# Antibody Fv variants against a bacterial GIY-YIG domain-containing protein

The target is a bacterial GIY-YIG domain-containing protein, or possibly one domain of it.

Target sequence: MYYVYILRSSKSNILYYGYTEDLKKRFNEHNNGKSKFTKGHLPWKLVFYCAFVNKQKAKDFELYLKSGSGKAFVYKRLVDVALVKDVKGNE

Starting Fv, numbered sequentially along each chain: VH: EVQLVQSGAEVKKPGSSVKVSCKASGGTLWRSYISWVRQAPGQGLEWMGGIIVKVDQTNYAQKFQGRVTITADESTSTAYMELSSLRSEDTAVYYCARSREEGFDFLLDSWGQGTLVTVSS VL: NFMLTQPHSVSESPGKTVTISCTRSSGSIGRNYVYWYQQRPGSAPTTVIYRNNKRPSGVPDRFSGSIDSSSNSASLTISGLKTEDEADYYCQSGSLSEIVIVFGGGTKLTVL

This is the structural model for those sequences.
């Protein structure tokens, strides 16, 4: 299985979009400070994930979620970060 | 089809703790979100918290933060809820309930039989 | 941080239609799915509506769900009421981003 996931920082409320083949291992790596980008925003909550049988479809979906239209889809359909973004002033 | 079987009824004194178990029968807890929901006599359903078993991530209702601990043991297909500093108002039936995996849906589609916890002096 | 408000009780005669409301106190009702559960005394809840308006297998089509964004509410409608429909009904909503589940206060349906 190939996973696409979204983390939310409890510190800064930003989102992180990721891909992994081992969701538990990768989630723990983020929260143990083993990823350079995410260690500055600990701790992280898993707020969404999905699994794909096809690796390329998972990678394509990750790229989509990181795009402008993908981020709009995330805020509208997948997470409630629109309220958090409004509070954080990214309007 | 997964069935959730809970531990038996308990009588507790104020100030003590209770730990209720929830075992998956005919399946496993992996790829599950396990919620704990309580219901005081004559009252409604109240969500206490849950665990994403795949990553051991717990989420608690603000009301129970600091008093409730939810864990899961994939090797025994059992989830646990421990509630500390018990009061008489914690007297309730405690349910475990399962949502299917992959984070899109928090439908509670399987429920345990419930565990009555009575808190009395 | 939100509440779901339901009427405490509703009653109606067999064959009639009843609607149970579920009003969200903050945030849009339409941003998260709403689920409806039926509970009979001494039993765990069972699902009658999921994802706003879908019925699980075995639930009669006289059960329906709807969302009204203008009143920020969801509704469970039961047509052709039968005495076996007498139960407590709970709405539930949550947040995928917060992994939070909230139940409505519950509605006792009496079929007279």
């Amino acid at each position: 299985m190939y996973y696409v996931y979204i983390l939310r920082s409890s510190k800064s409320n930003i989102l992180y979009y990721g891909y992994t083949e081992d969701l538990k291992k990768r989630f723990n790596e983020h929260n143990n400070g083993k990823s350079k980008f995410t260690k500055g925003h600990l701790p992280w909550k898993l707020v969404f994930y999905c699994a794909f049988v096809n690796k390329q479809k998972a990678k394509d979906f990750e790229l989509y979620l990181k795009s402008g239209s993908g981020k709009a889809f995330v805020y509208k359909r997948l997470v409630d970060v629109a309220l958090v973004k409004d509070v954080k002033g990214n309007e | 089809e997964v069935q959730l079987v809970q531990s038996g009824a308990e009588v507790k004194k104020p100030g003590s703790s209770v730990k209720v178990s929830c075992k998956a029968s005919g399946g496993t807890l992996w790829r599950s979100y396990i919620s704990w929901v309580r219901q005081a006599p004559g009252q409604g359903l109240e969500w206490m918290g849950g665990i994403i078993v795949k990553v051991d991530q717990t989420n608690y209702a603000q009301k129970f933060q600091g008093r409730v601990t939810i864990t899961a043991d994939e090797s025994t297909s059992t989830a646990y809820m421990e509630l500390s500093s018990l009061r008489s108002e914690d007297t309730a039936v405690y349910y475990c309930a399962r949502s299917r995996e992959e984070g899109f849906d928090f439908l509670l589609d399987s429920w345990g039989q419930g565990t009555l916890v009575t808190v009395s002096s | 941080n939100f509440m779901l408000t339901q009427p405490h009780s509703v009653s109606e005669s067999p064959g009639k239609t009843v609607t149970i409301s579920c009003t969200r106190s903050s945030g849009s009702i339409g941003r998260n799915y709403v689920y409806w559960y039926q509970q009979r005394p001494g039993s765990a809840p069972t699902t009658v509506i999921y994802r706003n308006n879908k019925r699980p297998s075995g639930v009669p089509d006289r059960f329906s769900g709807s969302i009204d964004s203008s009143s920020n509410s969801a509704s469970l409608t039961i047509s052709g009421l039968k005495t076996e429909d007498e139960a407590d009904y709970y709405c539930q909503s949550g947040s995928l981003s917060e992994i939070v589940i909230v139940f409505g206060g519950g509605t006792k349906l009496t079929v007279l």

However reasonable they seem, the structures and binding outcomes described here are computed, and none has been measured.

## CDR-L3 and the target loop around Asp80

The first variant has tyrosine in place of VH Asp56, methionine in place of VL Asn32 and glutamate in place of VL Ser97. In the starting design, VH Asp56 forms a salt bridge with target Lys24. Both VL residues hydrogen-bond to target Asp80, the serine to its backbone.

The combination is predicted to be harmful, and the starting design remains the current lead. No reliable binding geometry emerges. Losing the salt bridge and bringing a negative charge near target Asp80 are both plausible costs.

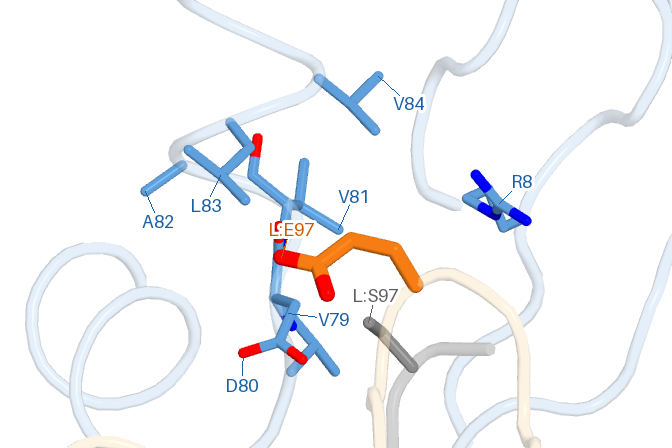
Glutamate in place of VL Ser97, overlaid on the earlier pose near target Val79, Asp80 and Val81, with the old side chain gray, the new one orange and target residues blue. Each close-up shows one of several predicted models, with close polar atoms joined by dashes; only those that persist from model to model count as bonds in the text.

Isoleucine in place of VL Ser97 is tested alone. Besides bonding to the backbone of target Asp80, the serine rests against target Val81.

This replacement is also predicted to be harmful, and the Fv's position becomes uncertain. Isoleucine has no hydroxyl, so in this background it may give up a hydrogen bond without compensation.

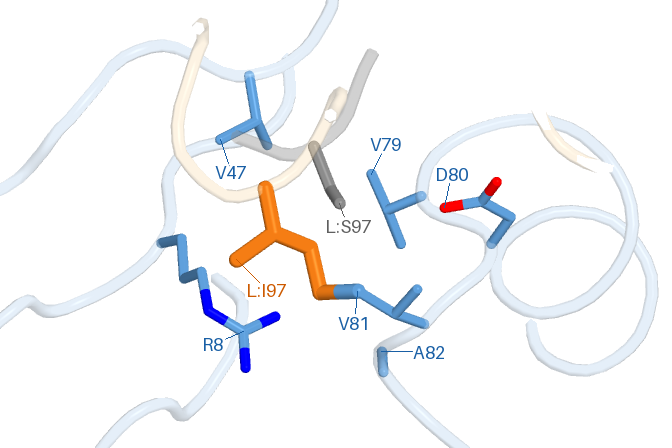
Isoleucine in place of VL Ser97, with target Arg8, Val79, Asp80 and Val81.

The next variant turns to VH, with histidine in place of Lys54, isoleucine in place of Asp56 and tyrosine in place of Phe104. The lysine hydrogen-bonds to target Tyr3 and touches target Leu23, the aspartate pairs with target Lys24, and the phenylalanine lies against target Phe48 and Leu78.

The predicted effect is harmful. Without a dependable model of the complex, the cause stays open, although pushing a tyrosine hydroxyl into a nonpolar patch could add to the loss of polar contacts.

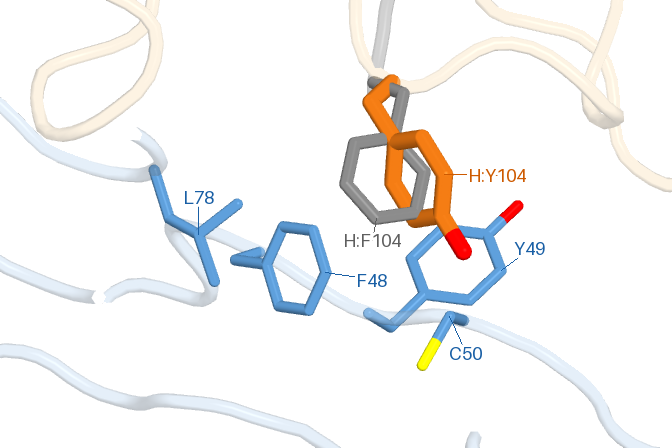
Tyrosine in place of VH Phe104, overlaid on the earlier pose beside target Phe48 and Leu78.

Aspartate in place of VL Leu96 changes a residue that only grazes target Val47 and Leu78.

Light as that contact is, the replacement is predicted to be harmful. Its new contacts cannot be assigned, but a carboxylate is costly to strip of water, and these nonpolar neighbours probably offer nothing in return.

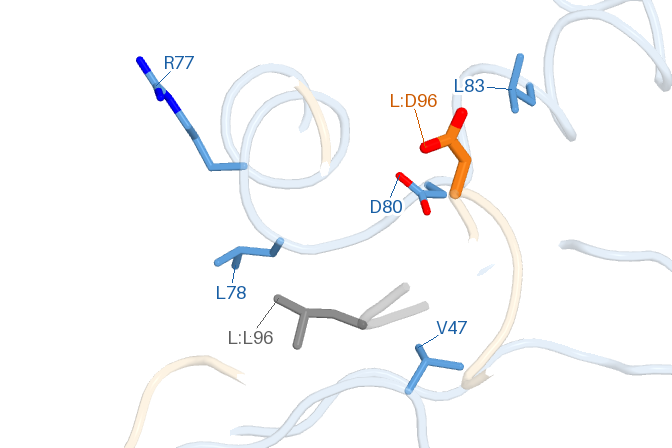
Aspartate in place of VL Leu96, overlaid on the earlier pose near target Val47, Leu78 and Asp80.

## CDR-H2 and the target strand from Lys45 to Tyr49

Alanine in place of VH Val55 comes with tyrosine in place of VH Gln57 and histidine in place of VL Arg31. The valine sits among target Leu23, Lys24, Phe27 and Leu46. The glutamine lies along target Phe27, Lys45 and Leu46 and hydrogen-bonds to the Leu46 backbone, while the arginine skims target Tyr75, Asp80 and Ala82.

Together they are predicted to be harmful, and the complex is poorly defined. Alanine may underfill the valine's site, and tyrosine is unlikely to reproduce the bonding geometry of an amide.

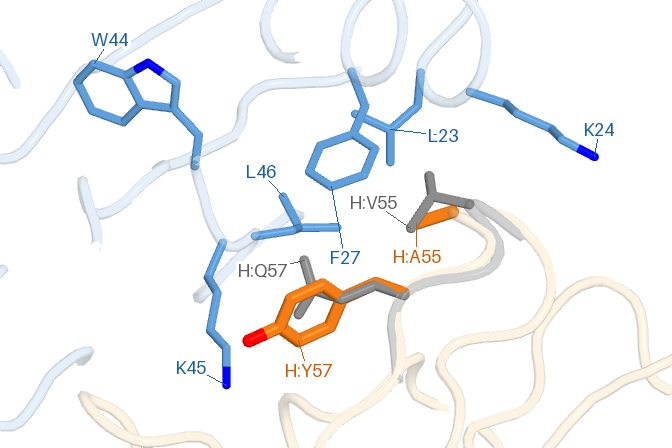
Tyrosine in place of VH Gln57 and alanine in place of VH Val55, overlaid on the earlier pose by target Leu23, Phe27, Lys45 and Leu46.

Another variant puts methionine in place of VH Ile52, phenylalanine in place of VH Val55 and isoleucine in place of VH Gln57. All three original residues meet target Leu46, though VH Ile52 does so only faintly.

Again the prediction is harmful, with no trustworthy placement of the Fv. Hydrophobic character alone seems insufficient here: phenylalanine may crowd the site, and an isoleucine side chain cannot bond to the target backbone.

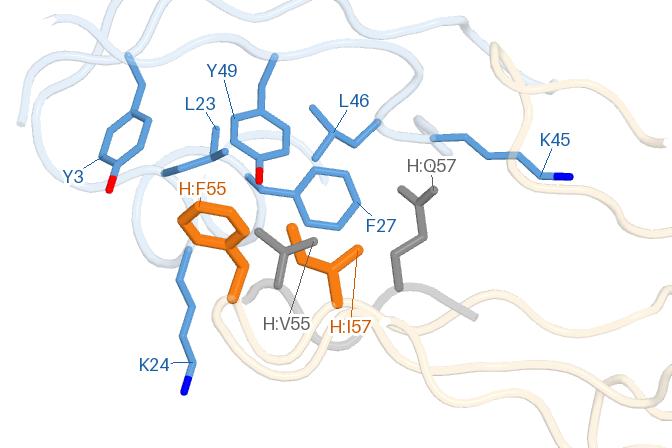
Phenylalanine in place of VH Val55 and isoleucine in place of VH Gln57, with target Leu23, Phe27, Lys45 and Leu46.

Histidine in place of VH Arg31 and alanine in place of VH Glu101 are combined with isoleucine in place of VL Ser97. The arginine brushes target Met1, the glutamate brushes target Tyr49, and the serine bonds to the backbone of target Asp80.

This set is predicted to be helpful, and all three replacements pass into the current lead. VH Ala101 now sits against target Tyr49, which VH His31 touches lightly. VL Ile97 contacts target Arg8 and Val79 and hydrogen-bonds to that arginine through its own backbone.

Elsewhere, VH Gly103 gains a backbone-to-backbone hydrogen bond with target Tyr49, VH Phe104 reaches target Phe73, and VL Arg31 bonds to the backbone of target Val79. The VH Asp56 salt bridge and the VL Asn32 hydrogen bond disappear. The small alanine may let CDR-H3 settle closer to the strand, but no single replacement can be credited. Since VL Ile97 is unfavourable alone, its effect appears to depend on its companions.

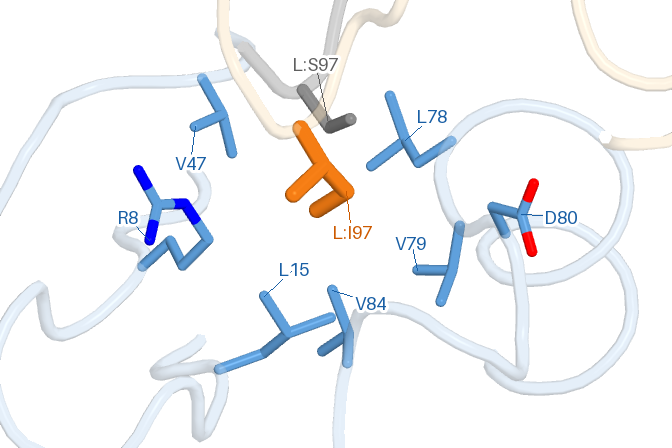
Isoleucine in place of VL Ser97, with target Arg8, Val47, Val79 and Asp80.

On this background, valine in place of VH Gln57 is paired with glutamate in place of VL Gly30. The glutamine still bonds to the backbone of target Leu46, and the glycine just reaches target Arg77.

The pair is predicted to be very harmful and yields no credible bound arrangement. Valine cannot supply the glutamine's hydrogen bond, and replacing glycine may also strain CDR-L1.

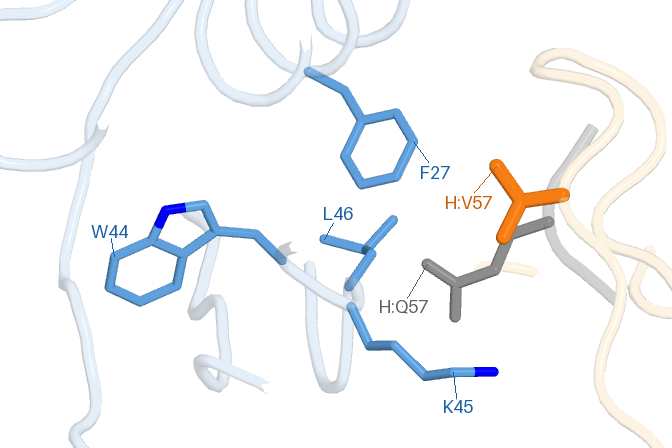
Valine in place of VH Gln57, overlaid on the earlier pose beside target Phe27, Lys45 and Leu46.

## Target Arg77, Leu78 and the neighbouring strand

Arginine in place of VL Ser26 accompanies phenylalanine in place of VL Leu96. The serine has no consistent target contact, whereas the leucine now rests on target Leu78.

A strongly harmful effect is predicted, and the new contacts are unresolved. Position 96 is the likelier source because it lies in the interface, where a rigid ring may fit less well than leucine.

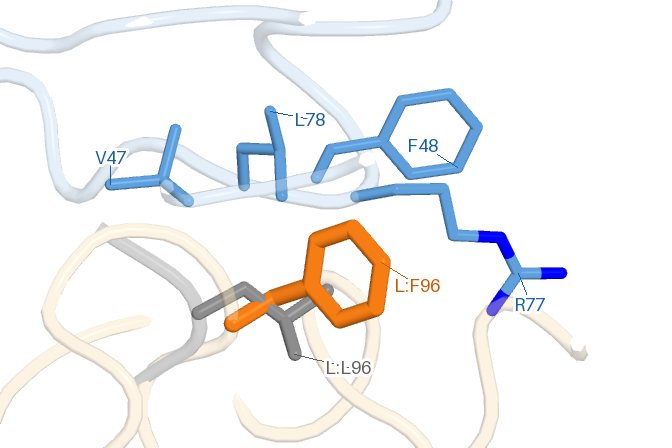
Phenylalanine in place of VL Leu96, overlaid on the earlier pose near target Val47, Phe48, Arg77 and Leu78.

The next variant carries methionine in place of VH Gln57, glutamine in place of VH Asn59 and threonine in place of VL Ser26. The original VH residues hydrogen-bond to the target at the Leu46 backbone and at Lys45, respectively, while the serine has no regular partner.

These replacements are predicted to be very harmful, leaving the binding mode in doubt. Methionine resembles glutamine in size but lacks its amide, and the longer side chain at VH position 59 may misalign the bond to target Lys45.

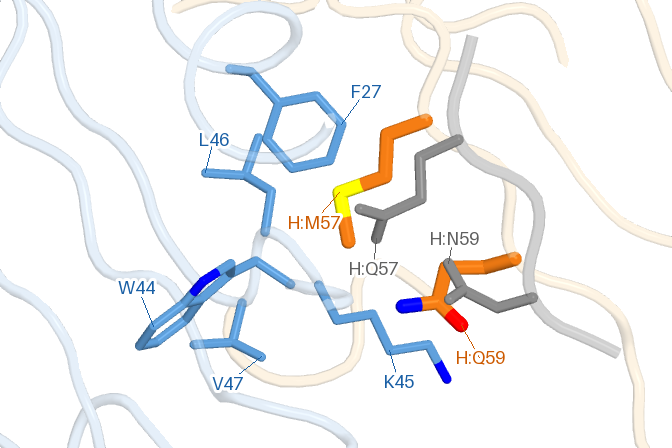
Methionine in place of VH Gln57 and glutamine in place of VH Asn59, with target Phe27, Lys45 and Leu46.

Leucine in place of VH Ile52, valine in place of VH Ala101 and tryptophan in place of VL Tyr33 alter residues that lie against target Leu46, Tyr49 and Arg77, respectively.

Although chemically conservative, the set is predicted to be severely harmful. No firm structure is available to explain this. Each replacement changes branching or adds bulk, which closely fitted sites may not accommodate.

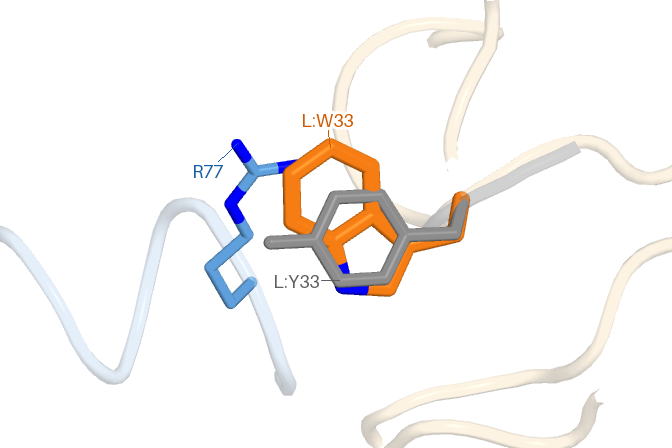
Tryptophan in place of VL Tyr33, overlaid on the earlier pose next to target Arg77.

Aspartate in place of VH Ala101 is a lone replacement at the alanine's contact with target Tyr49.

It is predicted to be very harmful, and the Fv cannot be placed with confidence. The position seems to suit a small, uncharged side chain, consistent with the poorer showing of variants that carry glutamate or valine there.

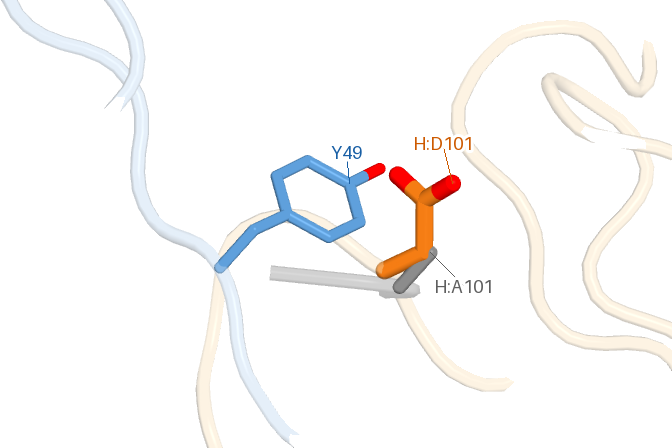
Aspartate in place of VH Ala101, overlaid on the earlier pose beside target Tyr49.

Lysine in place of VL Leu96, also tested alone, changes a side chain that leans on target Leu78.

Here too the prediction is strongly harmful, with no settled geometry. Repulsion from target Arg77 is possible, but aspartate is also unfavourable at this position, so loss of a nonpolar contact is the simpler inference.

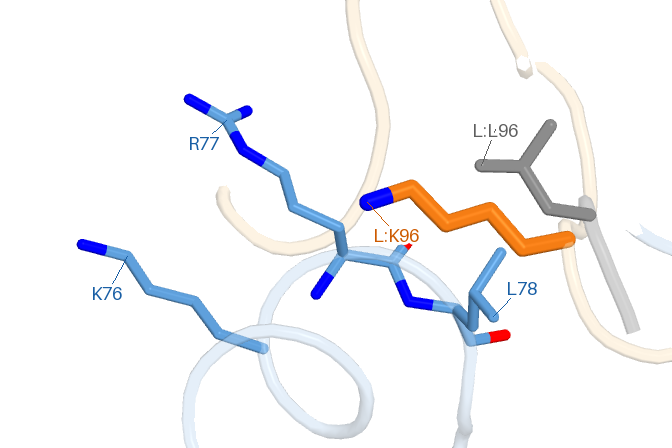
Lysine in place of VL Leu96, overlaid on the earlier pose near target Lys76, Arg77 and Leu78.

## The VH loops and the target's aromatic residues

Leucine in place of VH Trp30 changes a CDR-H1 residue that makes no persistent contact with the target.

The replacement is predicted to be helpful and joins the current lead. The leucine itself only brushes target Tyr49, but neighbouring VH His31 now hydrogen-bonds to that tyrosine. Salt bridges also form between VH Asp56 and target Lys24 and between VL Glu98 and target Arg8. The benefit is probably indirect, with removal of the bulky indole letting the Fv seat differently.

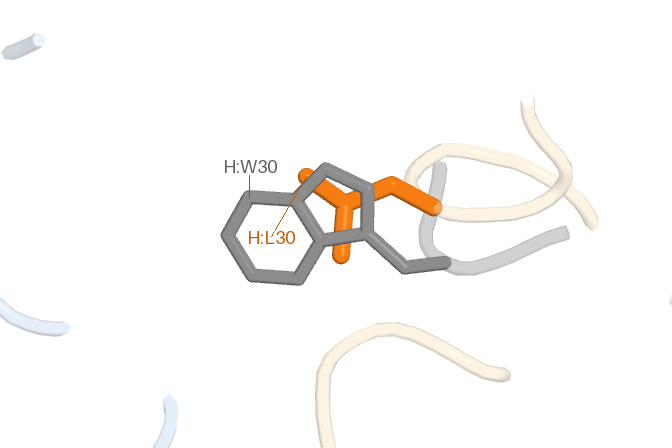
Leucine in place of VH Trp30, with no target residue near enough to be drawn.

Leucine in place of VH Lys54 is combined with isoleucine in place of VH Phe104. The lysine hydrogen-bonds to target Tyr3 and runs alongside target Tyr3, Leu23 and Tyr49. The phenylalanine contacts target Phe48, Phe73, Arg77 and Leu78.

A helpful effect is predicted, and both replacements are carried forward. VH Leu54 keeps the lysine's neighbours without the hydrogen bond, while VH Ile104 retains target Phe48, Phe73 and Leu78. As neither gains a partner, the contacts alone do not explain the result. Removing a charge from largely nonpolar surroundings may help, though the two replacements are not tested separately.

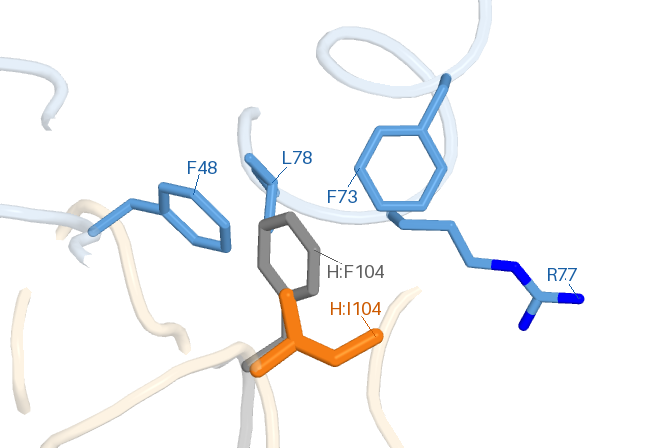
Isoleucine in place of VH Phe104, with target Phe48, Phe73, Arg77 and Leu78.

Another variant has isoleucine in place of VH Gln57, threonine in place of VH Glu102 and alanine in place of VL Ile97. The glutamine bonds to the backbone of target Leu46. The glutamate bonds to that of target Ala51 and lies against target Tyr49, and VL Ile97 engages target Arg8 and Val79.

The result is predicted to be very harmful. VH Ile57 meets only target Phe27, VH Thr102 keeps only target Tyr49, and VL Ala97 makes just a glancing contact with target Lys45. VH Thr58 and Asn59 lose their hydrogen bonds to that lysine, and VH Val55 shifts from target Phe27 to Lys24. The pattern suggests that CDR-H2 slips when the interface loses these anchors.

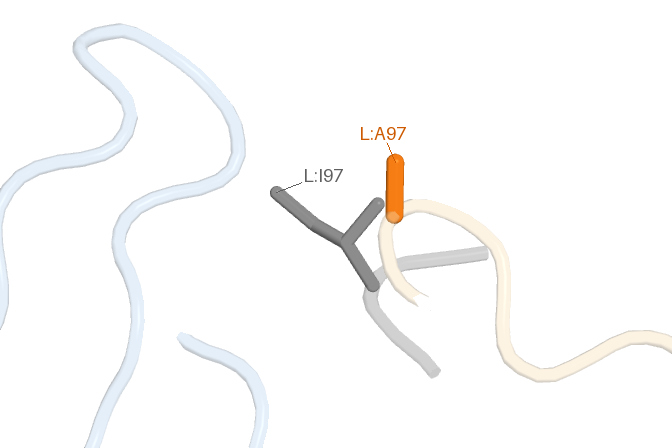
Alanine in place of VL Ile97, with the earlier binder overlaid on the new pose and no target residue close enough to be drawn.

Tryptophan is introduced in place of both VH Asp56 and VH Ile104. In the current lead, the aspartate has only marginal contact with target Lys24, and the isoleucine sits among target Phe48, Phe73 and Leu78.

The pair is predicted to be harmless but brings no clear gain, so neither replacement is kept. VH Trp56 finds no stable partner, while VH Trp104 keeps the isoleucine's contacts and adds target Val74. The backbone of VH Thr58 loses its bond to target Lys45, so gains and losses may roughly cancel.

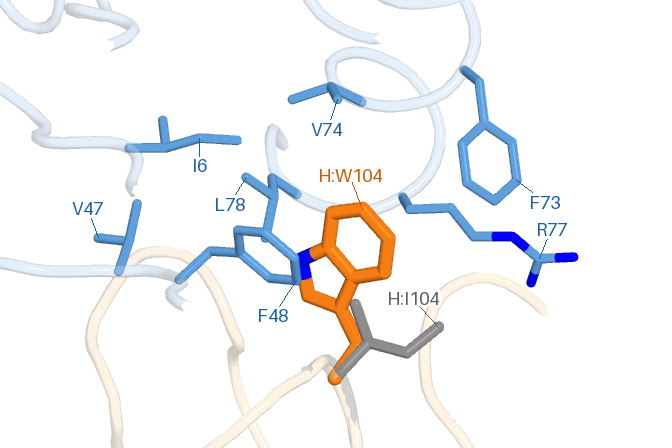
Tryptophan in place of VH Ile104, with target Phe48, Phe73, Val74 and Leu78.

## The interface as a whole

The best design carries VH Leu30, His31, Leu54, Ala101 and Ile104 together with VL Ile97. It is predicted to be a large improvement on the start, and its interface is modelled with confidence.

Its sequence is: VH: EVQLVQSGAEVKKPGSSVKVSCKASGGTLLHSYISWVRQAPGQGLEWMGGIIVLVDQTNYAQKFQGRVTITADESTSTAYMELSSLRSEDTAVYYCARSRAEGIDFLLDSWGQGTLVTVSS VL: NFMLTQPHSVSESPGKTVTISCTRSSGSIGRNYVYWYQQRPGSAPTTVIYRNNKRPSGVPDRFSGSIDSSSNSASLTISGLKTEDEADYYCQSGSLIEIVIVFGGGTKLTVL

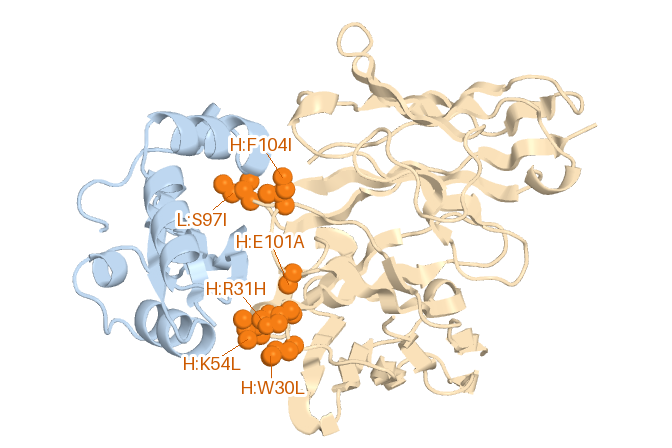
The whole final complex, with the target pale blue, the binder pale orange and the side chains that differ from the start as orange spheres.

The predictions favor a binder that hydrogen-bonds along the target strand from Lys45 to Ala51 and covers the nonpolar surfaces beside it. In CDR-H2, that means amides at VH Gln57 and Asn59, supported by the backbone of VH Thr58. Every variant lacking the glutamine fares worse, although each also carries other replacements. Aliphatic side chains at VH positions 52, 54 and 55 cover target Tyr3, Leu23, Phe27 and Leu46.

Around target Tyr49, the preferred arrangement is a small alanine at VH 101, hydrogen bonds from VH His31 and the VH Gly103 backbone, and VH Glu102 reaching the backbone of target Ala51. Leucine is favored over tryptophan at VH 30. VH 104 suits a hydrophobic side chain against target Phe48, Phe73 and Leu78, with apparent latitude in size.

In VL, the predictions favor keeping Leu96 and Ile99, near target Leu78 and Val47 respectively. VL Ile97 suits target Arg8 and Val79, but only alongside the accompanying VH replacements. The clearest things to avoid are a charge of either sign at VL 96 and aspartate at VH 101, followed, less certainly, by trading the CDR-H2 amides for hydrophobic bulk.